# A minibinder against transglutaminase, change by change

The starting design is a 94-residue minibinder that rests against transglutaminase on two helices. Helix 1 pairs charged side chains with the target and lays two phenylalanines against it. Helix 4 brings more charges and a cluster of phenylalanines that meet the target's helices and loops.

Target sequence: MNAKYLKETYYYDYSNPQIQDLIKEVHLCTTTQEKIKHLYLKVRDKWRYSPFEIGLTEAHYKASNIAKKQQAHCIDKAILLIAALRAVNIPARLRLAKVSNHIATERLEAKLGTNELAPHGLVDVFLDGKWKKCSPAFNKELCAMYNVDVLNFDGTEDSVLQEYNKDSKKFMTYLEDYGHFEDVPLDYIKSIFKDNYPELYNTYLNATDIKF

Starting design: GDEDEYDEFFQKFFAEFRRKFMKKFEEFLKKNPKNKKTRKELRKLMSKEFKEFMKEFMKDNPDLGDVLTEDDFMEDLERFMDDFLFFFFDDDDQ

Co-folded model of the target and the binder:
Amino acid sequence: MNAKYLKETYYYDYSNPQIQDLIKEVHLCTTTQEKIKHLYLKVRDKWRYSPFEIGLTEAHYKASNIAKKQQAHCIDKAILLIAALRAVNIPARLRLAKVSNHIATERLEAKLGTNELAPHGLVDVFLDGKWKKCSPAFNKELCAMYNVDVLNFDGTEDSVLQEYNKDSKKFMTYLEDYGHFEDVPLDYIKSIFKDNYPELYNTYLNATDIKF
Amino acid sequence: GDEDEYDEFFQKFFAEFRRKFMKKFEEFLKKNPKNKKTRKELRKLMSKEFKEFMKEFMKDNPDLGDVLTEDDFMEDLERFMDDFLFFFFDDDDQ
Repeated sequence: MNAKYLKETYYYDYSNPQIQDLIKEVHLCTTTQEKIKHLYLKVRDKWRYSPFEIGLTEAHYKASNIAKKQQAHCIDKAILLIAALRAVNIPARLRLAKVSNHIATERLEAKLGTNELAPHGLVDVFLDGKWKKCSPAFNKELCAMYNVDVLNFDGTEDSVLQEYNKDSKKFMTYLEDYGHFEDVPLDYIKSIFKDNYPELYNTYLNATDIKF
Repeated sequence: GDEDEYDEFFQKFFAEFRRKFMKKFEEFLKKNPKNKKTRKELRKLMSKEFKEFMKEFMKDNPDLGDVLTEDDFMEDLERFMDDFLFFFFDDDDQ
């Protein structure tokens, strides 16, 4: 039953004006595939990708709060897309993974001690009896900066792979799958962060967002 | 679609621009402290190089004029410069 993946929640608060504005042109689409592609591209490119802020608070992961910002982390962009898709009756859910990251490595590795990012956010979308996964994280400007092809998604095929750029340099590799979730699993996100970055986690025990 | 065609021109532009100019911008970053003054200087350098290269690129790719005006394309180039500066400069420089 996919009803639970259409549900409005505290995090996927799609009744809010910011999410309603995001979906306002969906009525111009004629097929579910067109709606998925429209919203995917809008989320992918409207919010600049930023790996430099990690959310540890409920307020951070509320879709309407994310929508007010100019930049977003991969989990944030996943939440925006899920909220938008659910608002137009397309079942969607959060997926989490661990990745090897080659974006902004000097700055991130100085804080994290590793190029591994855990957790990384993805979206599962239901179309024609099947779940397909996508990453709306990397806007076209970021992809151009790293010489990597942009991802496109309309719900018919998985769209997550950007392992190498056009210069045959590593960009991002999927290392571990943490599964999928009905709602934003904040406690689980915190536990993944704690397990992977114990010293940094201890610094921010007071549930503040982390900026690098 | 028309979005797909524009994305192809966008990717082609940046592949060529990146090959010619990204080392220049990276060398600037190595030689200069990361502060508000040098962010401004780098943005001016990038804007000049993008503007000059865009004119050459549109000359070599006349079909792009069917999809987008020079001003509209320059708007997308401004977004790229904002992202580049965002990745290499601290939030405190804003």

Every structure and every shift in binding described here is computed, not measured in the lab.

## Helix 4 and its neighbors on helix 1

The first mutant combines R79N and F80Y. Binder R79 forms a salt bridge with target E141 and a hydrogen bond to the backbone of target D45, while binder F80 rests on target E141, A144 and M145. Following these changes, the binder is predicted to bind less tightly, so the start remains the working design. The mutant cannot be placed reliably, leaving its contacts unknown. Losing a charge pair could matter, as could bringing a hydroxyl onto a partly nonpolar surface.

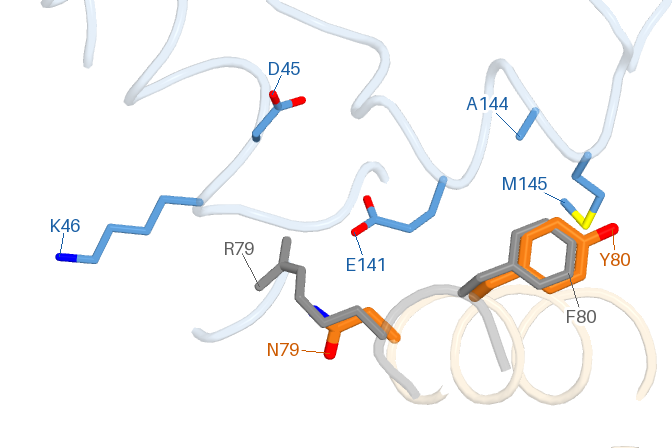
R79N and F80Y near target D45, E141, A144 and M145, with old side chains in gray, new ones in orange and target residues in blue. Only one of the repeated predictions is pictured each time, with dashes for its possible hydrogen bonds; a bond that most other predictions lack is treated as absent in the text.

Next come D83R and F86Q. Binder D83 makes a salt bridge with target R48 and a hydrogen bond with target N139, and binder F86 lies against target R48, S50, F52 and Q71. If these changes are made, the binder is expected to bind far worse. No dependable bound structure emerges. Plausibly, the new arginine repels target R48 while glutamine fails to replace the ring's broad surface.

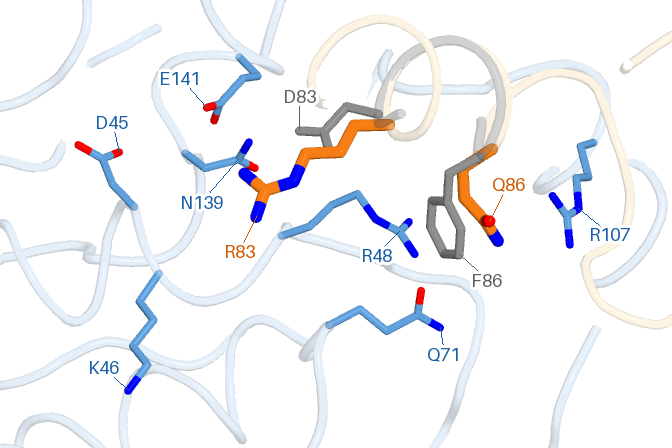
D83R and F86Q with target R48, Q71, N139 and E141.

R18F and F86V alter both helices. Binder R18 pairs with target D167, touches N147 and hydrogen-bonds to the M145 backbone, while binder F86 covers the patch around target F52. For this pair, the prediction is looser binding. The mutant's position is uncertain, but phenylalanine cannot make arginine's polar bonds, and valine may be too short to fill in for a ring.

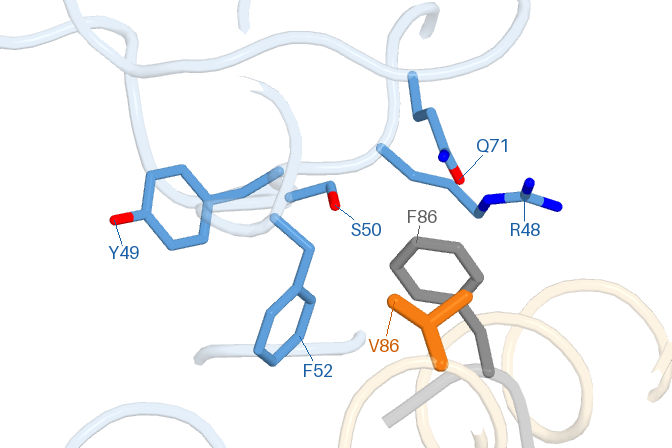
F86V beside target R48, S50, F52 and Q71.

Another mutant carries F10Y and F87D. Binder F10 leans on target K140 and E141, and binder F87 sits among target Y49, P51, F52, I103, A104, L142 and M145. Following these changes, predicted binding is far weaker, with no trustworthy placement. Burying a charge in such a hydrophobic pocket is a likely cost, although the tyrosine's effect cannot be separated from it.

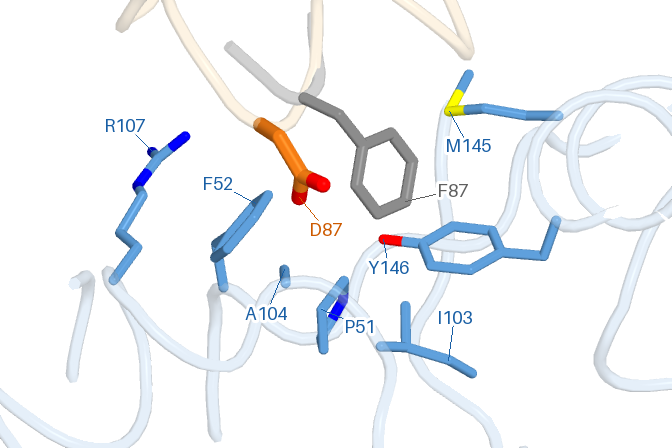
F87D, laid onto the earlier design's pose, among target P51, F52, I103, A104 and M145.

## The end of helix 4 and the loop beyond

F88E and D90P lie at the rim, where binder F88 grazes target M145 and binder D90, in the loop, just reaches target R107. If both are made, the binder is predicted to bind better, and this mutant becomes the working design. Binder E88 has no lasting target contact, P90 still only brushes target R107, and binder F87 loses its contact with target Y49. These contacts do not explain the gain.

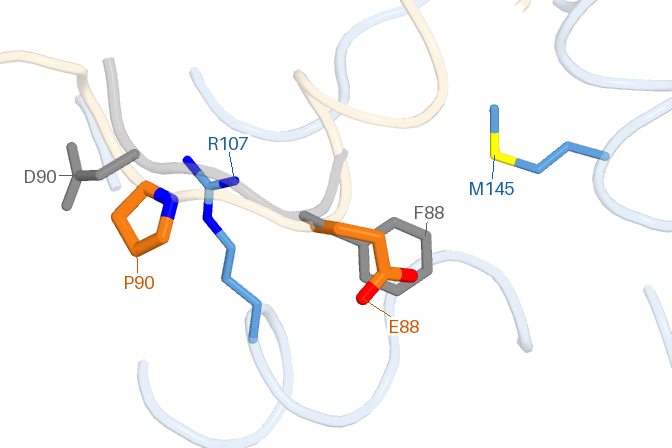
F88E and D90P near target R107 and M145.

## The surface around target F52 and M145

With E88 and P90 in place, the binder receives F80W and F86L. Its F80 covers target E141, A144 and M145, and its F86 now adds a backbone hydrogen bond with target R107 to its ring contacts. For these changes, computed binding is far looser than the working design's. With no reliable structure to inspect, one can only suggest that tryptophan crowds its site or that leucine fits poorly where a flat ring lay.

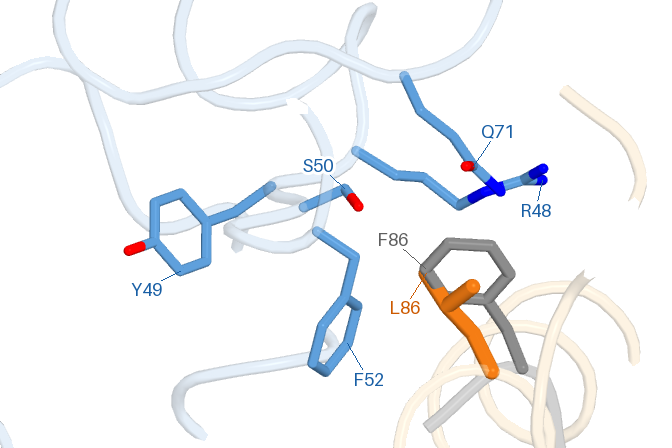
F86L beside target R48, S50, F52 and Q71.

R79N and F87M change the binder arginine paired with target E141 and the ring in the hydrophobic pocket. Following them, the binder is modelled as binding less tightly. Binder N79 still touches target E141, but without the salt bridge or the hydrogen bond to target D45. Binder M87 keeps target P51, F52, L142 and M145 but misses I103 and A104. A less completely filled pocket and the lost polar bonds may both contribute.

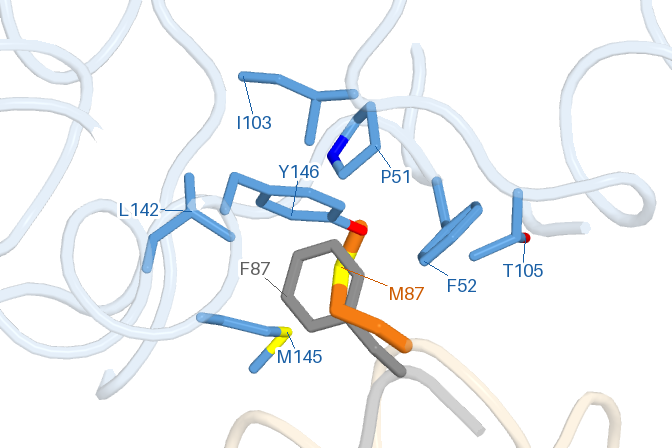
F87M among target P51, F52, I103, L142 and M145.

F14N and F89Y involve lighter contacts: binder F14 rests on target A144, and binder F89 skims target R107. If these changes are made, the binder is expected to bind worse. Both new residues keep the same partners, so the contacts offer no clear explanation. Perhaps the small, polar asparagine covers the alanine's methyl group less well.

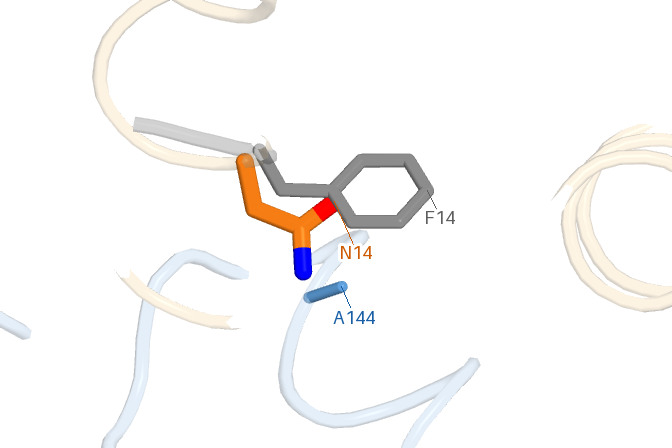
F14N next to target A144.

The next mutant pairs R18Q with R79N. In the working design, R18 hydrogen-bonds to the backbones of target A144 and M145 and touches N147, while binder R79 holds target E141 and D45. As for this pair, predicted binding is far looser. Binder Q18 keeps only the bond to target A144, and binder N79 only touches target E141. The shorter, neutral side chains probably lack the reach and charge to maintain these links.

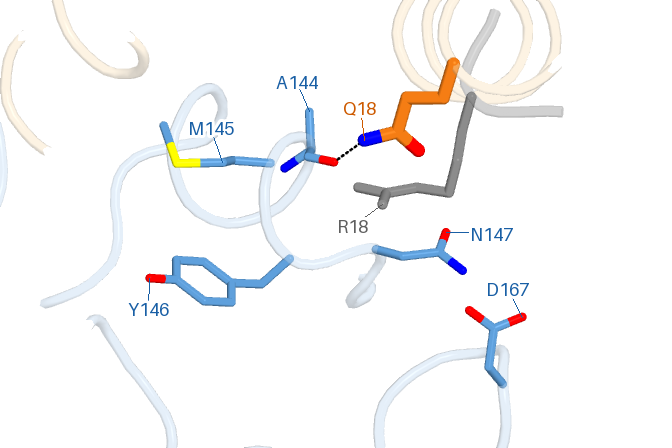
R18Q with target A144, M145, N147 and D167.

F10L and F84T replace two binder rings, F10 against target K140 and E141, and F84 against target M145. Following these changes, the binder is predicted to bind far less tightly. Its placement is unresolved, but both side chains shrink, which could leave gaps at the interface. Threonine also tends to suit helices poorly.

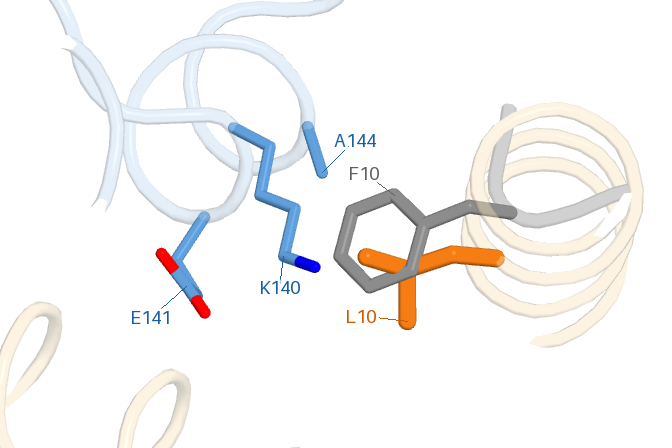
F10L beside target K140, E141 and A144.

R18I and F84K converge on target M145, whose backbone accepts a hydrogen bond from binder R18 and which also supports binder F84. If both are made, computed binding is far worse, and the new contacts cannot be read with confidence. Isoleucine has no side-chain hydrogen-bond donor, and lysine puts a charge beside a nonpolar residue. Either might be responsible.

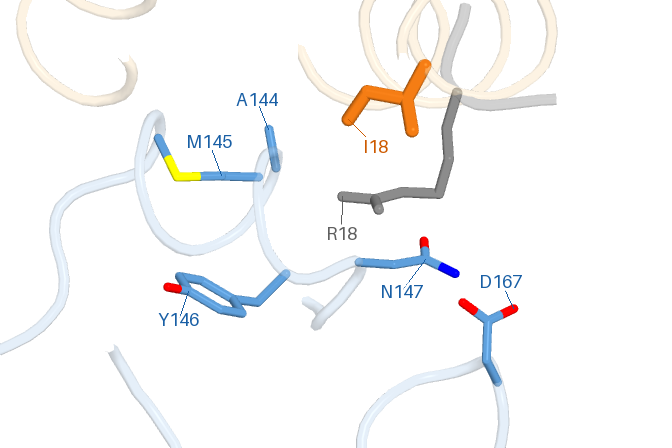
R18I with target A144, M145, N147 and D167.

## The early turns of helix 1

D4Y and F10W change the binder's N-terminal end. Its D4 forms a salt bridge with target K37 and a hydrogen bond with N152, and its F10 lies on target K140 and E141. For this mutant, predicted binding is far tighter, and it becomes the working design. Binder Y4 now rests against target K37 and N152. Binder W10 keeps the old partners, reaches target A144 and hydrogen-bonds to the backbone of target K140. Elsewhere, binder F86 loses its backbone bond with target R107. Broader packing and the indole NH plausibly explain the gain, but neither change is tested alone.

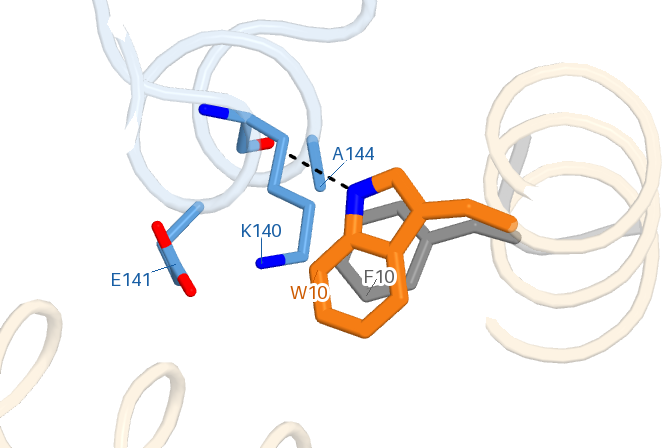
F10W beside target K140, E141 and A144.

## Helix 4 against target R48 and E141

F80Y and F86N are made on the design carrying Y4, W10, E88 and P90. Binder F80 meets target E141, A144 and M145, and binder F86 meets target R48, S50, F52 and Q71. Following these changes, the binder is expected to bind far less tightly. Its Y80 keeps the same partners, but N86 loses all the ring's contacts and makes only a backbone hydrogen bond with target R107. Binder F89 gains a similar bond, binder F87 picks up target Y146, and binder D83 no longer presses on target E141. The uncovered patch around target F52 seems the likeliest cost, though the tyrosine may share in it.

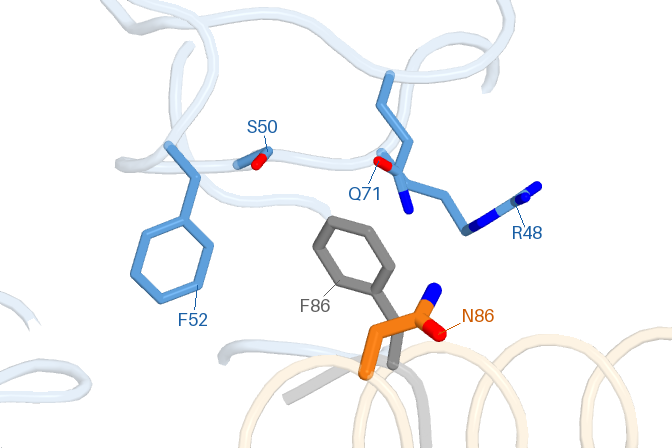
F86N beside target R48, S50, F52 and Q71.

E26K and F86N pair the same ring replacement with a charge reversal at binder E26, on helix 1, which has no persistent target contact. If these changes are made, the binder is predicted to bind far worse. No reliable placement results. Losing the ring would fit every other mutant at binder position 86, although an indirect effect of E26K remains possible.

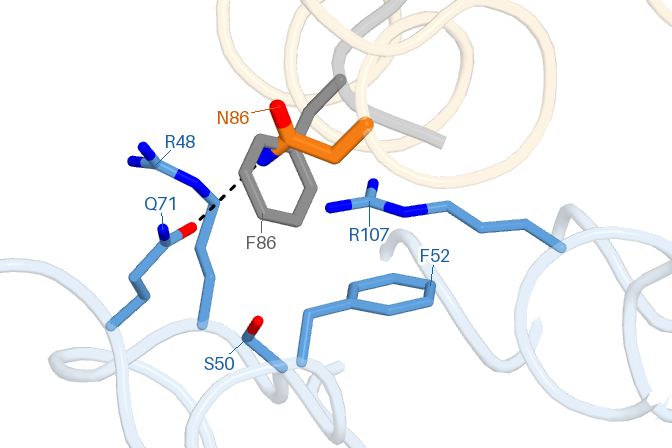
F86N with target R48, S50, F52, Q71 and R107.

R79N and D83N remove two binder charges. In the working design, R79 now touches target E141 without a salt bridge and lies near the like-charged target K140, while binder D83 still bonds to target R48 and N139. Here, modelled binding is far looser. Both asparagines stay in contact, but the salt bridge to target R48 and the hydrogen bond to N139 disappear. On helix 1, binder D7 loses target V150, and binder Q11 loses target D149 and V150. The aspartate's bonds may help seat the whole binder, though its role is not isolated.

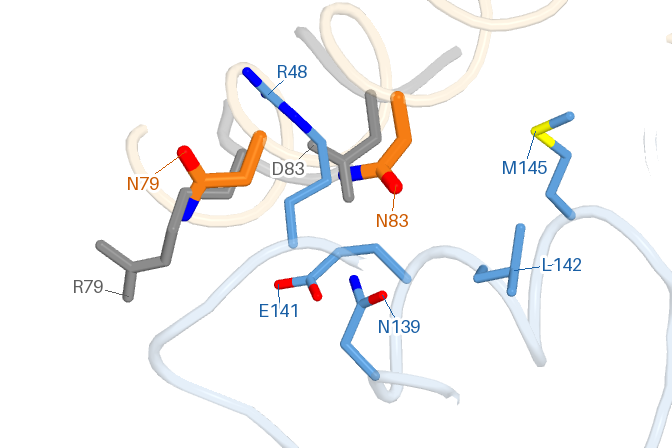
R79N and D83N near target R48, N139, E141 and M145.

## The interface as a whole

The best design carries D4Y, F10W, F88E and D90P, and is predicted to bind far more tightly than the start, with a confidently modelled interface.

Final design: GDEYEYDEFWQKFFAEFRRKFMKKFEEFLKKNPKNKKTRKELRKLMSKEFKEFMKEFMKDNPDLGDVLTEDDFMEDLERFMDDFLFFEFPDDDQ

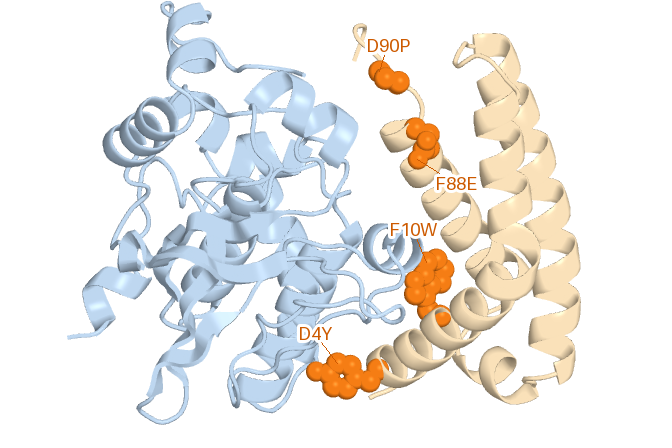
The final complex, with the target in pale blue, the binder in pale orange and the side chains changed by D4Y, F10W, F88E and D90P as orange spheres.

Because every mutant carries two changes, preferences at single positions are inferences. On binder helix 4, the predictions favor phenylalanines: F87 in the pocket lined by target P51, F52, I103 and L142, F86 over target R48 and F52, and F80 and F84 against target M145. They also favor keeping the binder's acidic D83 opposite target R48 and N139, and its long, basic R79 beside target E141.

On binder helix 1, they favor aromatic side chains, with Y4 against target K37 and N152, W10 bonded to the backbone of target K140, and F14 on target A144. Binder position 18 appears to need a long hydrogen-bond donor to reach the backbones of target A144 and M145. At the rim, binder E88 and P90 are favored together, for reasons the contacts leave open.

The predictions argue against shrinking the central rings, placing charges against the target's hydrophobic pocket or M145, shortening the binder's interface arginines, and neutralizing or reversing the charge of binder D83.